Interviewer: The binder covers an exposed strand and a neighbouring helix on a Nudix hydrolase domain-containing protein from Pseudomonadota.

The target is: MLGPALTTFIKKALMRTRPASRLLIMSPDQRLLLFRFTHRDDALAGRSYWATPGGGVEDGESFSEAALRELREETGIVRASPGPEVAQRTFTMLLPNGETVLADERFFIIHVDHEETDFSGWSANEKRVIHDHRWWSQEALALARETIYPRELLLELMSAR

The starting 63-residue minibinder is: IALLELIGLSEDEIVRILDLLERAGPPSRVRYTLDDGSVIYVFVDRDGELTVFRIKAEAARRR

This is the structural model for those sequences.
Amino acid sequence: MLGPALTTFIKKALMRTRPASRLLIMSPDQRLLLFRFTHRDDALAGRSYWATPGGGVEDGESFSEAALRELREETGIVRASPGPEVAQRTFTMLLPNGETVLADERFFIIHVDHEETDFSGWSANEKRVIHDHRWWSQEALALARETIYPRELLLELMSAR
Amino acid sequence: IALLELIGLSEDEIVRILDLLERAGPPSRVRYTLDDGSVIYVFVDRDGELTVFRIKAEAARRR
Repeated sequence: MLGPALTTFIKKALMRTRPASRLLIMSPDQRLLLFRFTHRDDALAGRSYWATPGGGVEDGESFSEAALRELREETGIVRASPGPEVAQRTFTMLLPNGETVLADERFFIIHVDHEETDFSGWSANEKRVIHDHRWWSQEALALARETIYPRELLLELMSAR
Repeated sequence: IALLELIGLSEDEIVRILDLLERAGPPSRVRYTLDDGSVIYVFVDRDGELTVFRIKAEAARRR
């Protein structure tokens, strides 16, 4: 029988990388759009958190292409380019389907002219798990007691601008 | 280690960051500036789980 250390090594070697693009959507008032996710019937059941818009990179898609697709799908905003990647985050992530992956997230800043957004493009799954949206000032983000992913990175990026 | 490789750090950079994390002990936060001006943050929670982020040099500069 294989020992625990070898079993752990095999699991780690089999863990896939999941590329995703994330959007820092900034209003003229220097507020950031976040969505509130609440999971009830998947592997994340019982979790509720605020997170940036965005999602996984699909087959044949670049990080930039995924950023633009997610922007259109989640907010109705169409752009020719998401601008340069401003940051990357890597971490171990549990997906709703129960798979654990190595997340590789790339971040893009999108400046919008107003805080009115079109949520009609959400998928059925997004409509089920996304329960709210909010435009967050940097101060509110820093002081909030709610779970925000990724709070520290967002604060750094908002401060650096 | 895999998370640090995925962020694009060299083997030497990874060794230095792991040494800093060992000295700090969990929970910990390490800030490391690369030669190109990019900033790396590594966060270790009390369970030893890592989150790594890299802020590109242009985004790290004040405007």

How do they meet?

Designer: The binder's third strand pairs with the target's backbone around Gln88 and Thr90. Its first helix lies over those residues, while its Phe53 and Ile55 rest against target Leu153. Every structure and binding effect here is computed, not observed.

Interviewer: Each variant swaps binder residues in the working design, our best so far. Is Ile7Asp + Phe53Tyr + Lys56Leu a gain-of-binding variant?

Designer: Ile7 rests on target Gln88 and Thr90, Phe53 on Arg89, Glu152 and Leu153, and Lys56 salt-bridges Glu85. No, predicted binding falls. Asp7 hydrogen-bonds to Thr90 and Tyr53 reaches Pro150, but the salt bridge goes and the first helix loses contacts, which may outweigh those additions.

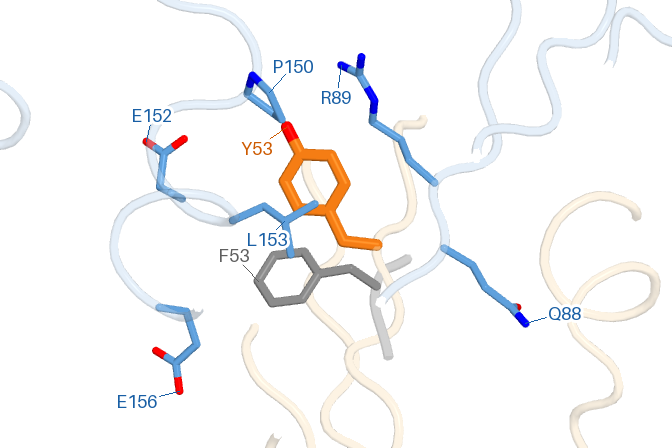
Phe53Tyr near Arg89, Glu152 and Leu153, with the old side chain gray, the new orange and target residues blue. Only one of the repeated predictions is pictured each time, with dashes for its possible hydrogen bonds; some don't hold up in repeat predictions, and the text doesn't count them.

Interviewer: Can Tyr41Arg + Leu50Val + Val52Glu be regarded as beneficial?

Designer: Tyr41 hydrogen-bonds to target Glu156, Leu50 grazes the strand, and Val52 pairs with Thr90's backbone. No, it is predicted to be highly detrimental. No reliable bound arrangement emerges. A charge at position 52 might disrupt strand pairing.

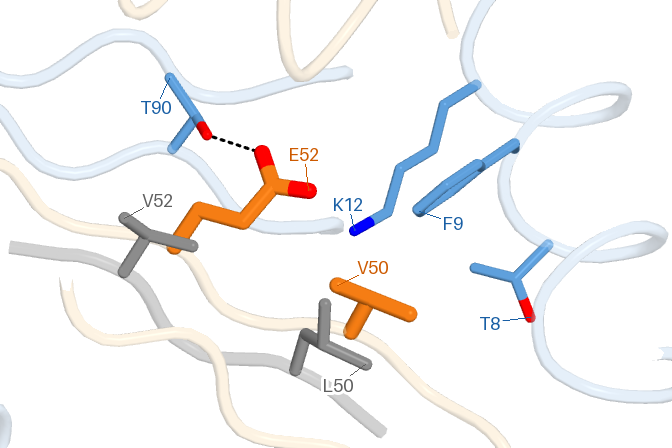
Leu50Val and Val52Glu near target Phe9, Lys12 and Thr90.

Interviewer: I'm worried Arg54Ser + Lys56Glu + Arg62Leu might wreck binding. Should I be?

Designer: Arg54 and Lys56 bond to the target strand's backbone, and Arg62 brushes Ala160. Yes, binding is predicted to worsen sharply. The binder's placement becomes uncertain, perhaps because Glu56 would repel Glu85, Lys56's partner.

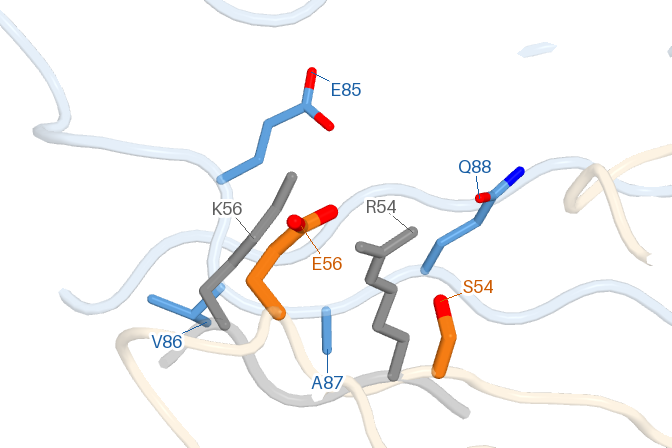
Lys56Glu and Arg54Ser beside target Glu85, Val86 and Gln88.

Interviewer: Is Ile7Val + Val39Leu a poorer binder than the working design?

Designer: Ile7 touches target Gln88 and Thr90, while Val39 has no lasting contact. No, it is a better predicted binder and becomes the working design. Val7 keeps both partners and Leu39 gains none, so contacts don't explain the improvement.

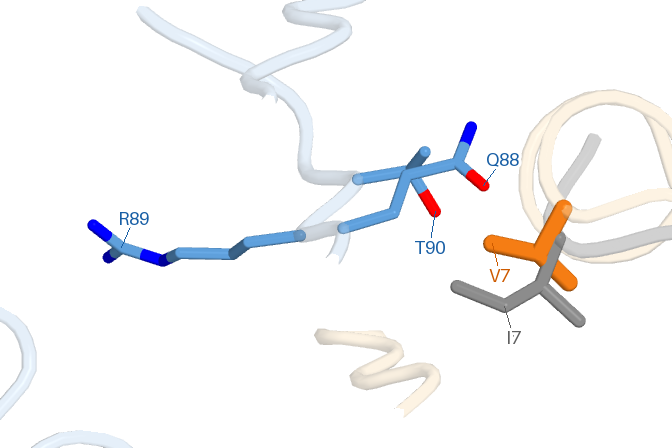
Ile7Val beside target Gln88 and Thr90.

Interviewer: Leu6Asn + Glu49Arg + Lys56Ile: keep or toss?

Designer: Leu6 lies against target Thr17 and Thr90, Glu49 salt-bridges Lys12, and Lys56 pairs with Glu85. Toss, since modelled binding is much worse. Asn6 leaves Thr17 and both salt bridges vanish, plausibly a cumulative cost.

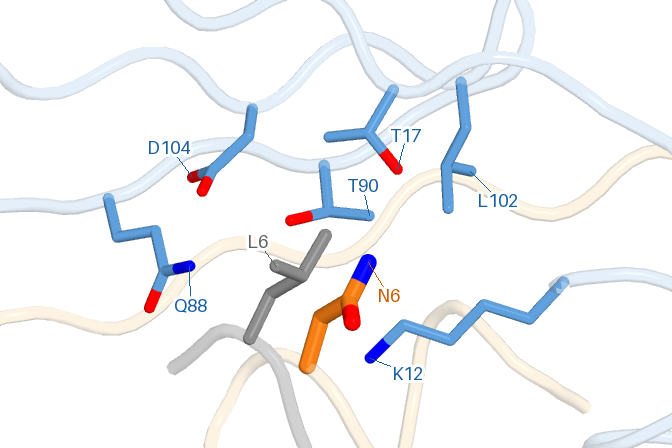
Leu6Asn near target Thr17, Gln88 and Thr90.

Interviewer: Which direction does binding move with Ala2Arg + Phe43Ile + Arg54Tyr?

Designer: Ala2 skims target Leu102, Phe43 touches Glu152, and Arg54 pairs with Gln88's backbone. Predicted binding stays about flat, so nothing carries forward. Arg2 bonds to the backbone of target Lys12 and Met15, Tyr54 leans on Gln88, and Ile43 loses contact. These changes may cancel.

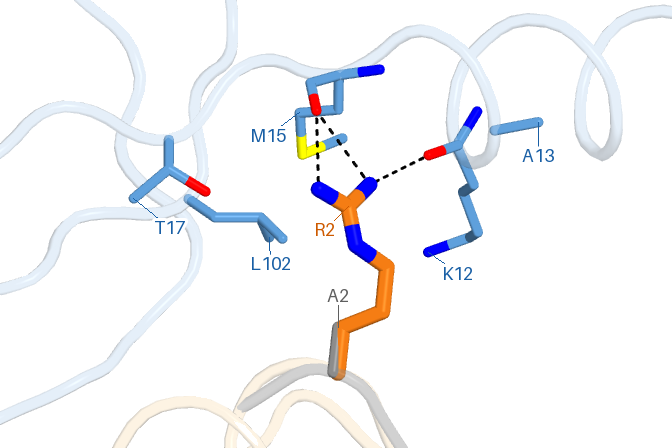
Ala2Arg near target Lys12, Met15 and Leu102.

Interviewer: Should Glu49Arg + Leu50Phe be considered a gain-of-binding variant?

Designer: Glu49 pairs with target Lys12, and Leu50 only grazes Thr90 through Thr92. No, it loses binding in the prediction. Phe50 adds no real contact and Arg49 forfeits the salt bridge, suggesting Lys12 prefers an acidic neighbour.

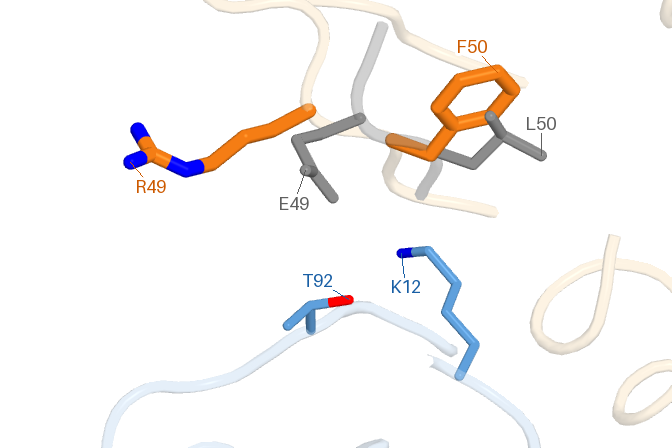
Leu50Phe and Glu49Arg near target Lys12 and Thr92.

Interviewer: Is Leu3Glu + Lys56Ser + Ala59Val beneficial for engaging the target?

Designer: Leu3 rests on target Thr90 and Phe91, Lys56 pairs with Glu85, and Ala59 brushes Val86. Yes, a benefit is predicted, and all three carry forward. Glu3 retains that packing while adding a Lys12 salt bridge and a Thr92 hydrogen bond. Ser56 gives up Glu85 for another bond to Val86's backbone, and Val59 settles against Val86. Any of these could contribute.

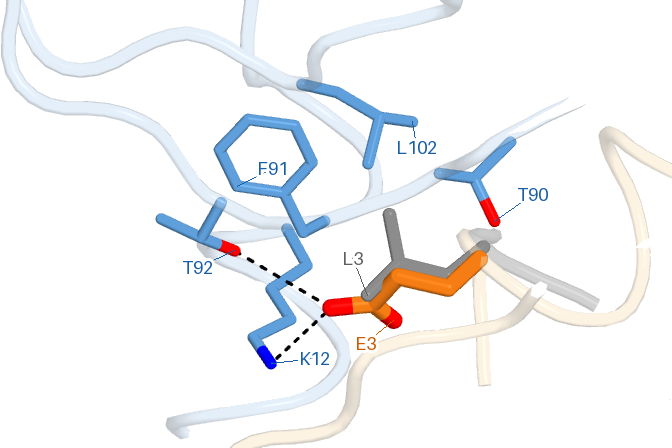
Leu3Glu among target Lys12, Thr90, Phe91 and Thr92.

Interviewer: Should I fear for binding with Leu6Lys + Ser28Ala + Phe53Leu?

Designer: Leu6 touches target Thr90, Leu102 and Asp104, Ser28 has no steady partner, and Phe53 spans Arg89, Pro150, Glu152 and Leu153. Yes, binding is expected to worsen. Lys6 loses Leu102, while Leu53 loses Pro150 and Glu152, probably covering less than the ring did.

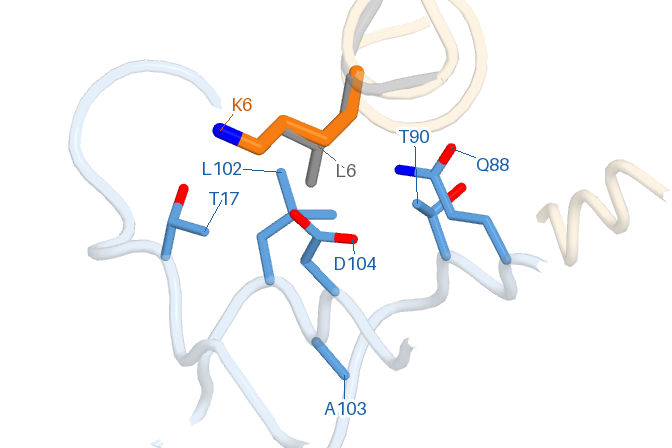
Leu6Lys near target Thr90, Leu102 and Asp104.

Interviewer: Is Leu6Lys + Phe53Leu alone a poorer binder?

Designer: Leu6 and Phe53 start with those same partners. Yes, it is predicted to be poorer. Lys6 reaches target Thr17, but the same contacts disappear, so the previous loss evidently doesn't require Ser28Ala.

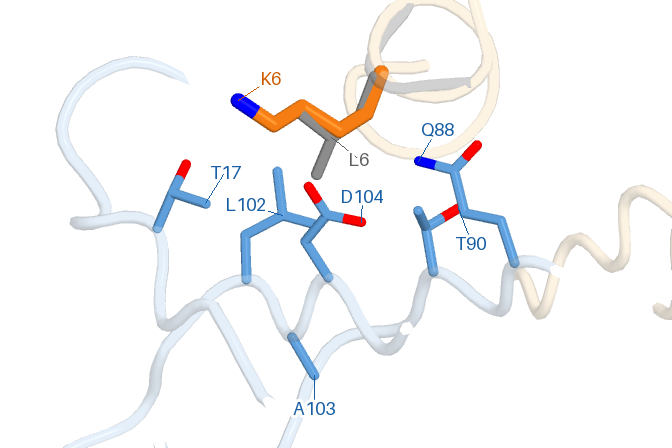
Leu6Lys near target Thr17, Thr90 and Asp104.

Interviewer: Ala2Asp + Leu6Asn + Arg54Asp: keep or toss, binding-wise?

Designer: Ala2 and Leu6 lie by target Leu102, and Arg54 pairs with Gln88. Toss, as computed binding drops steeply. There is no dependable complex to inspect. Aspartate and asparagine suit strands and mid-helix positions poorly, which may unsettle the binder.

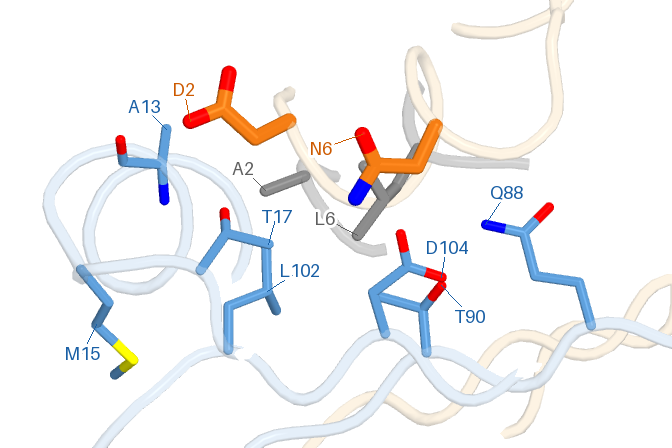
Leu6Asn and Ala2Asp near target Thr17, Thr90 and Leu102.

Interviewer: Which way does binding go with Glu3Asp + Phe43Lys + Ser56Ala?

Designer: Glu3 bridges target Lys12 and the strand, Phe43 skims Glu152, and Ser56 bonds to Val86. Far downward, by prediction. Lys43 gains a Glu152 salt bridge and Asp3 keeps Lys12, but Asp3 loses the Thr92 bond and packing on Thr90 and Phe91. Ala56 drops a hydrogen bond too. Charge pairing apparently cannot replace close fit.

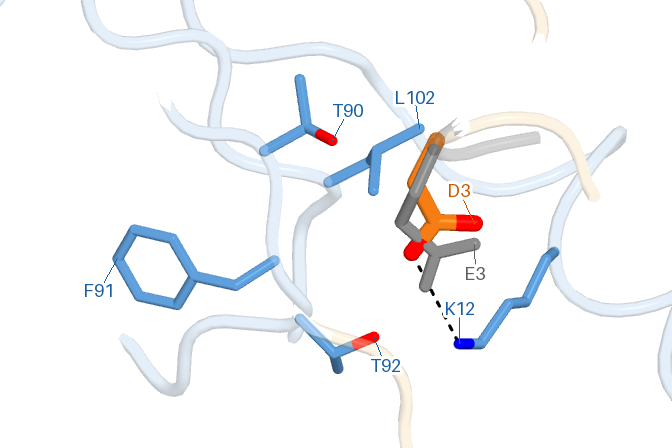
Glu3Asp near target Lys12, Phe91 and Thr92.

Interviewer: Does Tyr41Arg + Leu50Tyr + Ile55Met count as a gain-of-binding variant?

Designer: Tyr41 bonds to target Glu156, Leu50 grazes the strand, and Ile55 touches Leu153 and Glu156. No, modelled binding declines. Arg41 salt-bridges Glu152 and Glu156, Tyr50 stays peripheral, and Met55 leaves Leu153. Looser packing against the helix may be responsible.

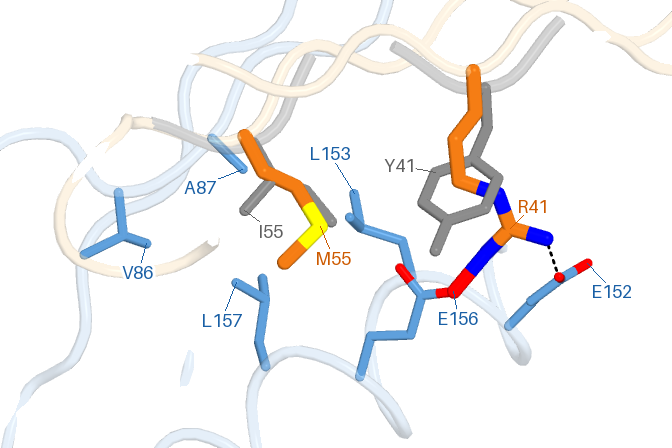
Ile55Met and Tyr41Arg near target Glu152, Leu153 and Glu156.

Interviewer: Can Ile1Met + Ser28Ala + Val42Ala be regarded as beneficial?

Designer: None of the old residues steadily touches the target. Yes, it is predicted to help and becomes the working design. The replacements make no lasting contacts either, leaving the gain unexplained.

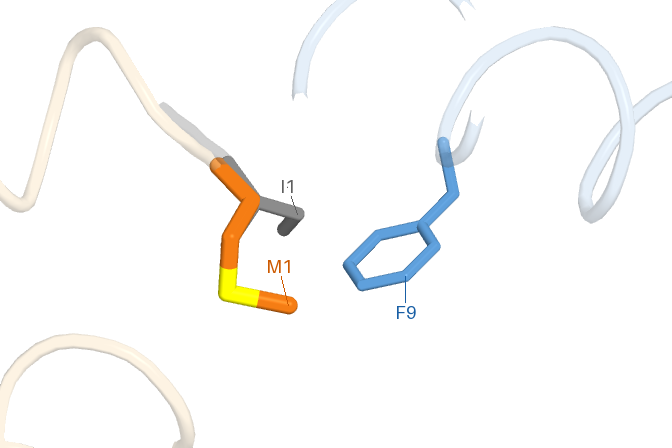
Ile1Met with target Phe9.

Interviewer: I'm worried about Leu6Lys + Phe43Leu. Should I be?

Designer: Leu6 now touches target Thr17, Thr90 and Leu102, and Phe43 touches Glu152. No, predicted binding is about unchanged, and the working design stays. Lys6 rests on Thr90 and Asp104, while Leu43 loses contact. Lysine seems tolerable here, pointing to Phe53Leu in the earlier losses, although the background differs.

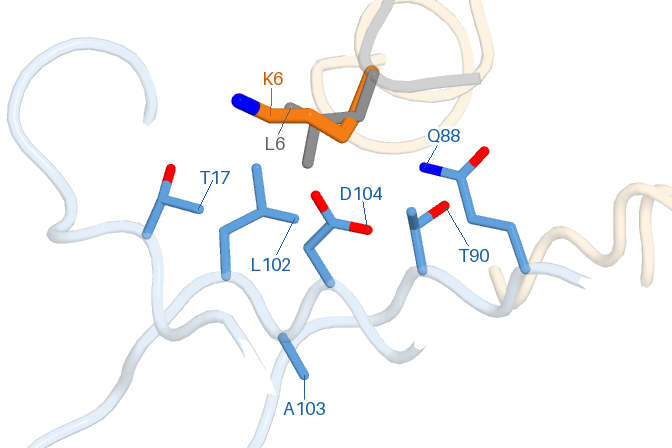
Leu6Lys beside target Gln88, Thr90 and Asp104.

Interviewer: Is Glu3Met + Ile55Met + Arg63Leu a poorer binder?

Designer: Glu3 engages target Lys12 and Thr92, Ile55 lies against Leu153, and Arg63 salt-bridges Glu156. Yes, far poorer in the prediction. Both methionines pack against the target, but two salt bridges and the Thr92 bond disappear, suggesting nonpolar contact alone is insufficient.

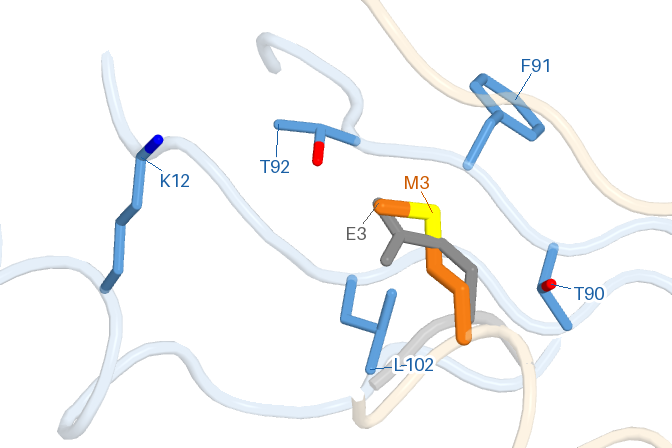
Glu3Met near target Lys12, Thr90 and Thr92.

Interviewer: Ala24Gln + Tyr41Ile + Arg54Lys: keep or toss?

Designer: Ala24 has no steady contact and Tyr41 rests on target Glu156. Arg54 now engages Glu85 and Gln88 but sits near the target's like-charged Arg106. Keep, since computed binding improves. Gln24 remains uninvolved, Ile41 still touches Glu156, and Lys54 retains only the backbone pairing. Binder Arg31 gains a Glu156 salt bridge, which, along with reduced repulsion, may offset lost contacts such as Glu3's bond to Thr92.

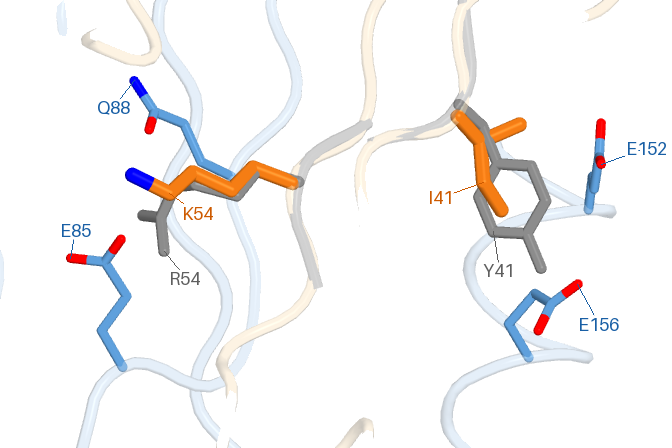
Arg54Lys and Tyr41Ile near target Glu85, Gln88 and Glu156.

Interviewer: Which design comes out best overall?

Designer: That last variant, with a confidently modelled interface and far better predicted binding than the start.

Its sequence is: MAELELVGLSEDEIVRILDLLERQGPPARVRYTLDDGSLIIAFVDRDGELTVFKISAEVARRR

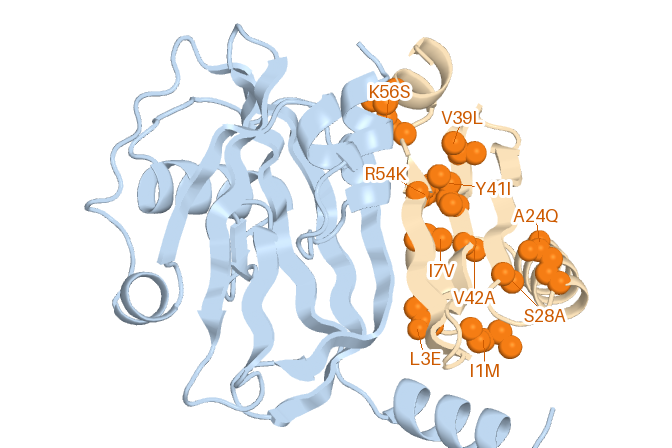
The final complex, with target pale blue, binder pale orange and side chains differing from the start as orange spheres.

Interviewer: What does this target want from a binder?

Designer: The predictions favor backbone pairing from binder positions 52, 54 and 56 to target Thr90, Gln88 and Val86, with valine at 52, a long side chain at 54 and serine at 56. They favor Phe53 and Ile55 against target Leu153, and Val59 against Val86. In the binder's first helix, Leu6 and Val7 cover Thr90, while glutamate at 3 combines packing with a salt bridge to target Lys12. Binder Arg29, Arg31 and Arg63 complement the acidic target helix at Glu152 and Glu156.

Most swaps come in groups, so individual blame is uncertain. Still, the predictions argue against shortening or neutralizing Glu3, losing the ring at 53, asparagine at 6, arginine at 49, methionine at 55, and acids at 52, 54 or 56. Above all, they discourage buying a new salt bridge at the expense of existing packing.